Designing a small binder for a bacterial copper chaperone

A glutamate on an exposed strand stands out at this site, among threonines, small hydrophobic residues and a second glutamate. The target is a copper chaperone from Brochothrix thermosphacta, and the binder is a 94-residue helical miniprotein. All structures and outcomes here are computed, not measured.

Target: MKTEIINVAGMSCQHCVNTIESSVKGLEGVSTVEVELPSGSVTVVFDPLKIGLAQIETAISERGYDIN

Starting binder: SKEERRLFRRFERLVVRVGSKLLAQSGVKEPEYIAMDMFGISQEVVRKKGPDEEAVFRRIRELHPGISEELVKTFVNMFFVLYKQYRRQLKALN

The binder's first helix lies along target residues S31 to E36, including that glutamate, E34. Its fourth helix meets target M1, T3 and I5. Mutations are always in the binder, and each variant is built on and compared with the incumbent, the best design so far.

Does L14F weaken the interaction with the target? Prediction: yes, it weakens it. Binder L14, in the first helix, rests against target E34 and E36. The phenylalanine variant yields no reliable pose, so the cause is uncertain.

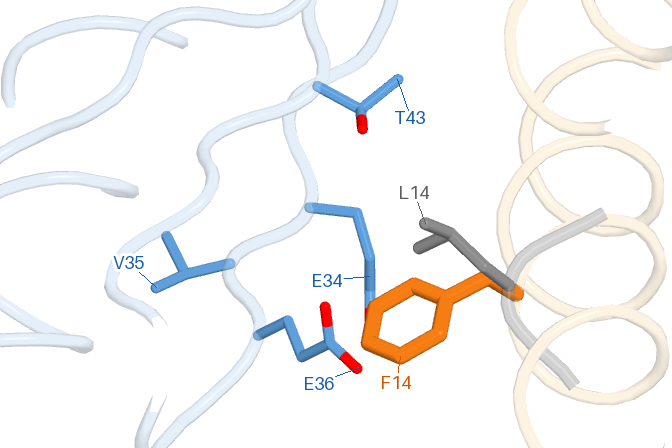
L14F near target E34, V35, E36 and T43, with the old side chain gray, the new one orange and the target's residues blue. Here and below, any dashes link polar atoms that lie close in one sampled model; some don't hold up in repeat predictions, and the text doesn't count them.

Is N77D+Y86R likely to make the binder stickier? Prediction: yes, likely stickier. In the fourth helix, N77 hydrogen-bonds to the backbone of target T3, whereas D77 only grazes target M1 and T3. Position 86 makes no lasting contact either way, but binder Q25 gains a hydrogen bond to target T32. Neither mutation can be credited alone, and both carry forward.

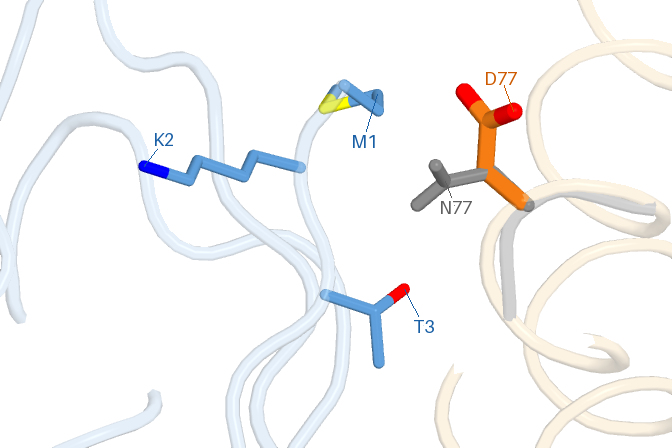
N77D beside target M1, K2 and T3.

Can I order R17H+L22Y without worrying about losing binding? Prediction: no, binding likely drops sharply. In the first helix, histidine replaces R17's salt bridge to target E34 with a hydrogen bond. Tyrosine extends L22's contact with target V45 to M1 and S31, while binder Q25 loses its bond to target T32. Lost charge pairing or crowding could be responsible.

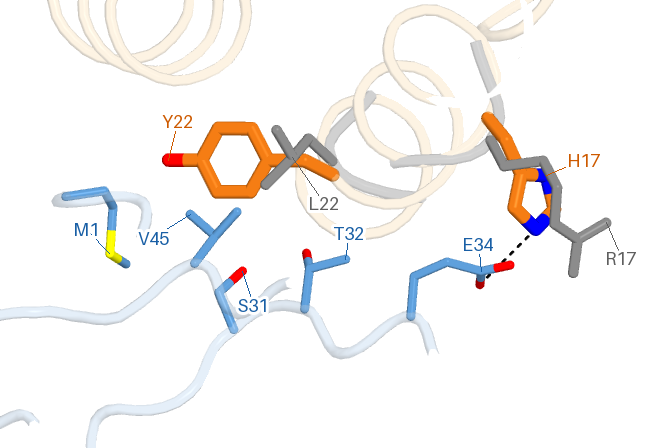
R17H+L22Y with target M1, S31, T32, E34 and V45.

Would L14Q leave the binder binding any differently from the incumbent? Prediction: yes, more weakly. Leucine here lightly brushes target E34 and E36, while glutamine rests on E36 alone. A nonpolar side chain may suit the glutamates' carbon stems better.

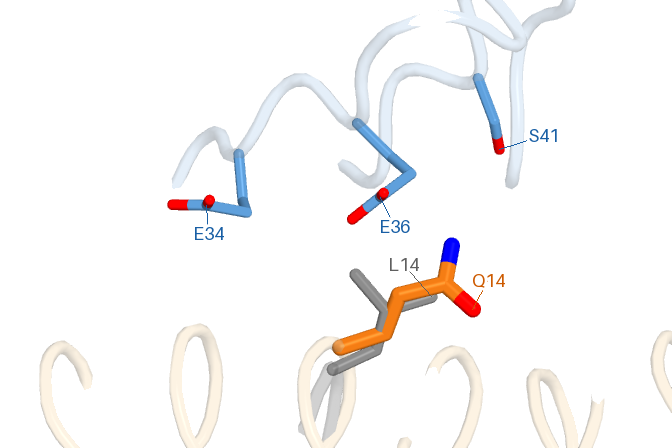
L14Q near target E34, E36 and S41.

Would you expect V81I to help the binder engage the target? Prediction: no, it should hinder engagement. Both side chains sit against target T3 and I5 from the fourth helix. Binder L22 picks up target T32 as binder Q25 loses its bond there, suggesting that the extra carbon nudges the interface.

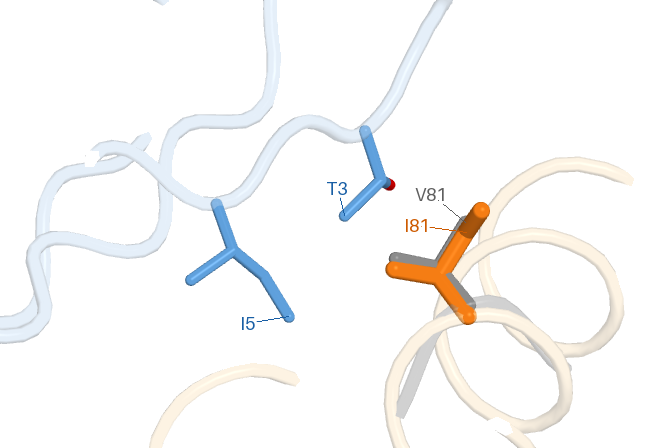
V81I against target T3 and I5.

Does Q85R weaken the interaction? Prediction: no, the interaction tightens. Arginine keeps this fourth-helix position's contact with target I5 and adds a salt bridge to target E36, although binder R10 stops packing there. A long, positively tipped side chain appears to serve both neighbors. Q85R joins the incumbent.

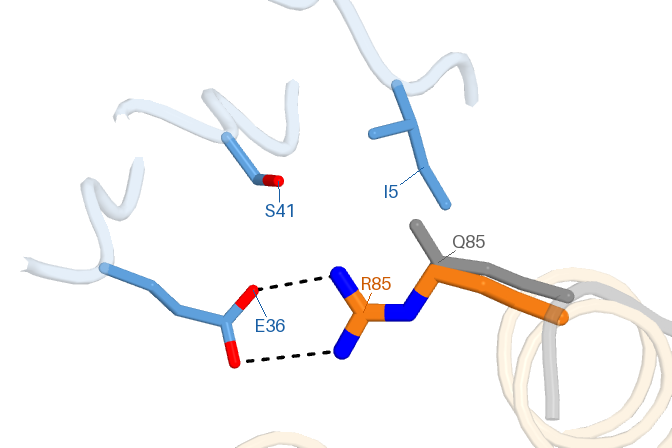
Q85R with target I5, E36 and S41.

Is Q25W likely to make the binder stickier? Prediction: no, likely far less sticky. Binder Q25, in the first helix, hydrogen-bonds to the backbone and side chain of target S31. Tryptophan loses both bonds and merely skims target K25 and S31.

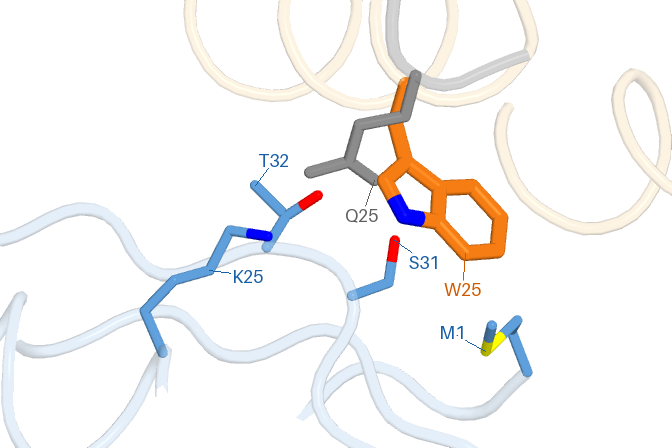
Q25W near target M1, K25, S31 and T32.

Can I order Q25V and count on keeping binding? Prediction: no, binding likely drops. Valine's side chain cannot form hydrogen bonds and hardly reaches target S31, though binder L22 gains contact with target T32. With large and small replacements both losing, glutamine's amide seems to be what matters.

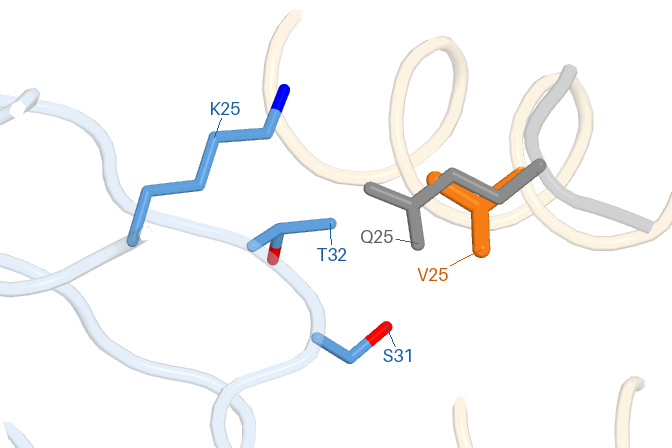
Q25V near target K25, S31 and T32.

Would D77E+R86Y bind any differently from the incumbent? Prediction: yes, more weakly. Glutamate grazes target M1 and T3 just as aspartate does, and position 86 still has no stable contact. Binder Q25 loses its bond to the backbone of target S31, but either mutation could be the cause.

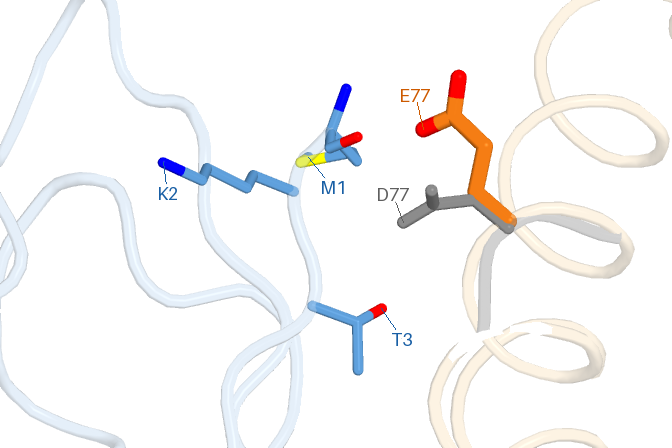
D77E beside target M1, K2 and T3.

Would you expect L14H+L22Q to help engagement? Prediction: no, it should hinder it greatly. Histidine gives up leucine's contact with target E36, keeps E34 and hydrogen-bonds to T43. Glutamine stays on target V45 and bonds to S31 and T32. The new bonds perhaps fail to repay the cost of burying polar groups in place of two leucines.

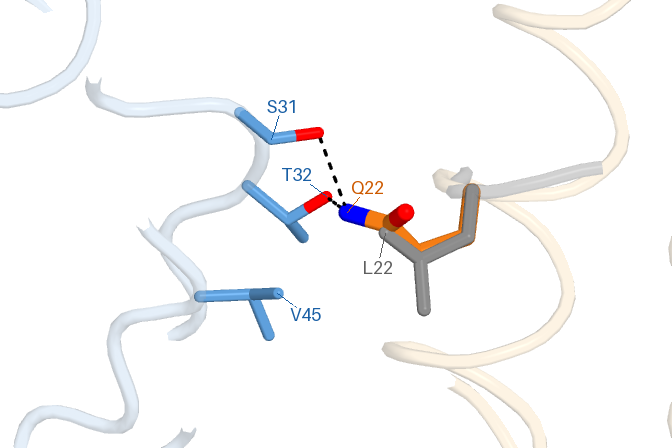
L22Q with target S31, T32 and V45.

Does V18M+D77E weaken the interaction? Prediction: yes, it weakens it. In the first helix, V18 touches target E34, while methionine spreads over T32, V33, E34 and T43. Binder E77 bonds to the backbone of target T3. However, binder K21 loses its contact with target T32 and its bond to the V33 backbone, possibly displaced by methionine.

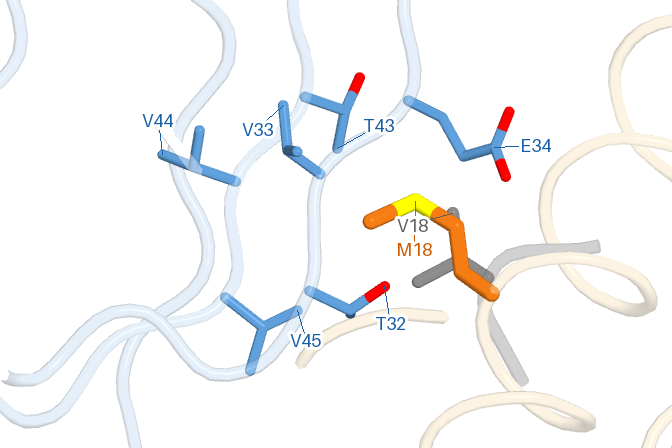
V18M among target T32, V33, E34 and T43.

Is D77E+V81L likely to make the binder stickier? Prediction: no, likely much less sticky. Both positions lose touch with target T3, leaving glutamate grazing target M1 and leucine on target I5. The blame cannot be divided, though the result fits a preference for compact valine at 81.

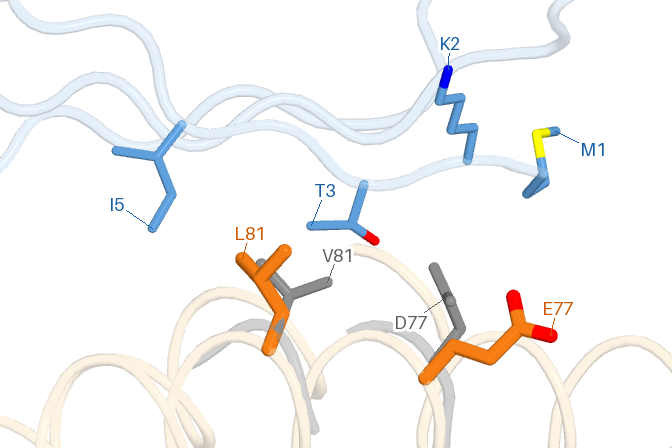
D77E+V81L with target M1, K2, T3 and I5.

Can I order E44A without worrying about binding? Prediction: no, binding likely drops steeply. This second-helix position makes no persistent target contact with either side chain, and binder L22 merely gains contact with target T32. The contacts do not explain the loss.

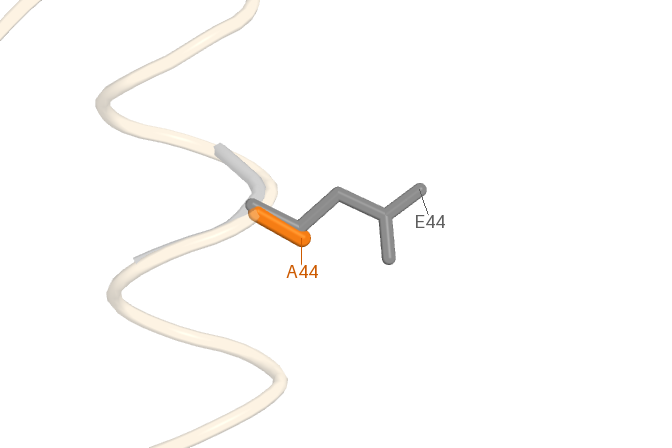
E44A, with no target residue close enough to be drawn.

Would D77Q change how the binder binds? Prediction: yes, it binds far more weakly. Aspartate brushes target M1 and T3, and glutamine only M1. So small a change explains little, though a short, negative side chain may suit the target's positively charged amino terminus.

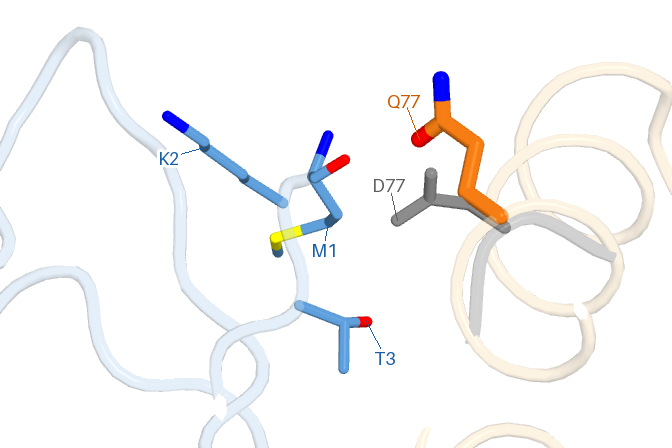
D77Q beside target M1, K2 and T3.

Would you expect L82I to help engagement? Prediction: yes, it should help. In the fourth helix, leucine presses against target I5, whereas isoleucine scarcely meets it. Contacts do not account for the gain, though the different branching may let neighboring residues settle better. L82I is carried forward.

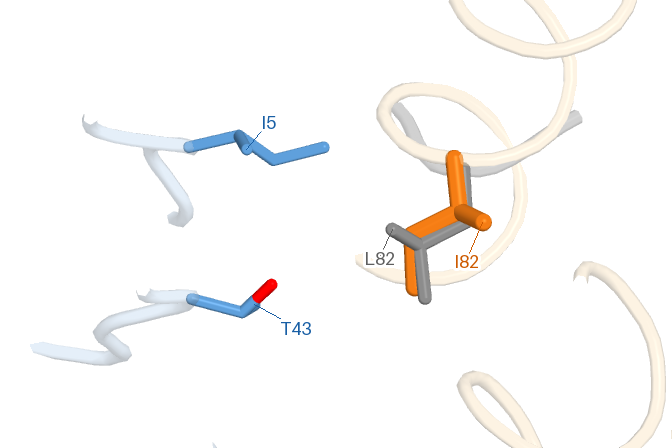
L82I near target I5 and T43.

Does L14F weaken the interaction in this updated incumbent? Prediction: yes, it weakens it greatly. The ring adds target V35 and T43 to leucine's contacts with E34 and E36, and binder R85 gains a hydrogen bond to target S41. Despite touching more, an aromatic ring may fit poorly between the two glutamates.

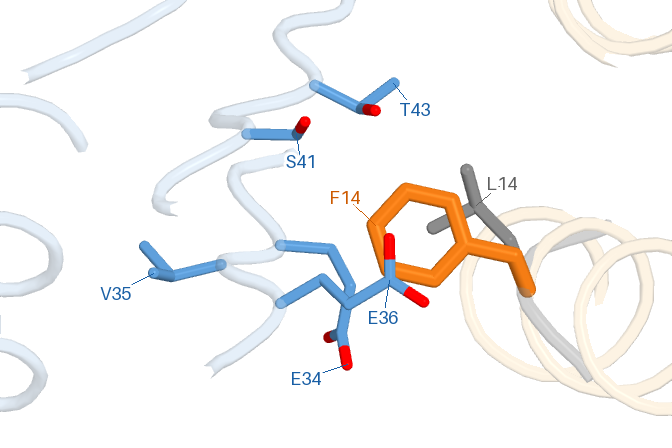
L14F against target E34, V35, E36 and T43.

Is L14N+R17Y likely to make the binder stickier? Prediction: no, likely far less sticky. Asparagine trades leucine's packing for a hydrogen bond to target E34, and tyrosine touches E34 without arginine's salt bridge. Binder K21 also loses its bridge to E34 and its bond to target V33, and binder Q25 its bond to target T32. Leaving E34 without positive partners is probably costly.

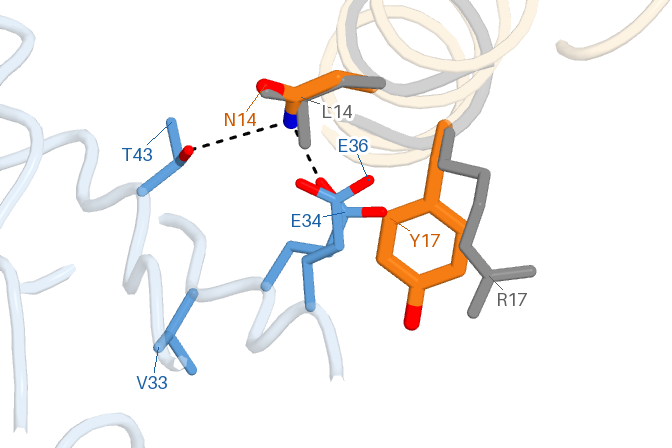
L14N+R17Y with target V33, E34, E36 and T43.

Can I order R85Q without losing binding? Prediction: no, binding likely drops sharply. Glutamine still lies against target I5, but the salt bridge to target E36 disappears, supporting the inference that arginine's charge is what helps.

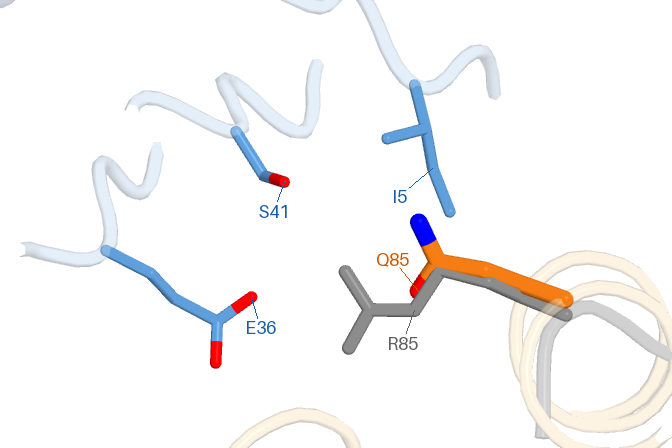
R85Q with target I5, E36 and S41.

The best design overall carries N77D+L82I+Q85R+Y86R. It is predicted to bind far better than the start, with a confidently modelled interface.

Final binder: SKEERRLFRRFERLVVRVGSKLLAQSGVKEPEYIAMDMFGISQEVVRKKGPDEEAVFRRIRELHPGISEELVKTFVDMFFVIYKRRRRQLKALN

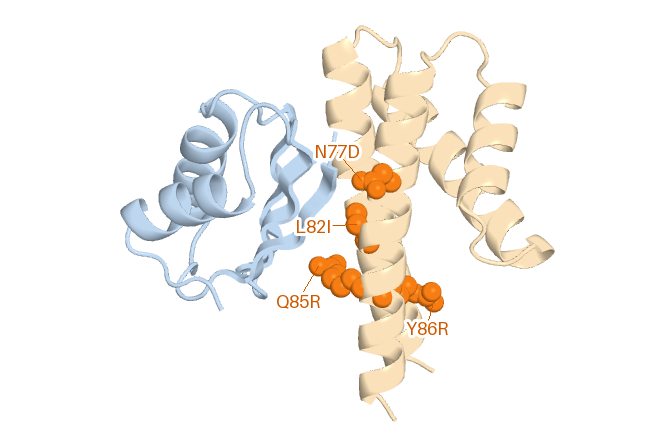
The final complex, with the target pale blue, the binder pale orange and the side chains that differ from the start as orange spheres.

What does this target want from a binder? The predictions favor positive partners for its two glutamates: binder R17 and K21 for target E34, and binder R10 and R85 for target E36. They favor glutamine at binder position 25, hydrogen-bonding to target S31 and T32.

Among these polar anchors, the favored side chains are modest and nonpolar. Binder L14 and V18 lie on target E34, binder L22 on target V45, and binder V81 on target T3 and I5. Binder T74 and M78, never varied, cover target M1 and T3. Aspartate at 77, isoleucine at 82 and glutamate at 44 are also preferred, despite little or no contact.

The predictions argue against aromatic or polar replacements for L14, larger residues at 81, and giving up the salt bridges or Q25's hydrogen bonds. Changes at 17, 18 and 22 lose only as parts of pairs, so those preferences are less certain. Extra contacts alone are a poor guide to predicted binding on this surface.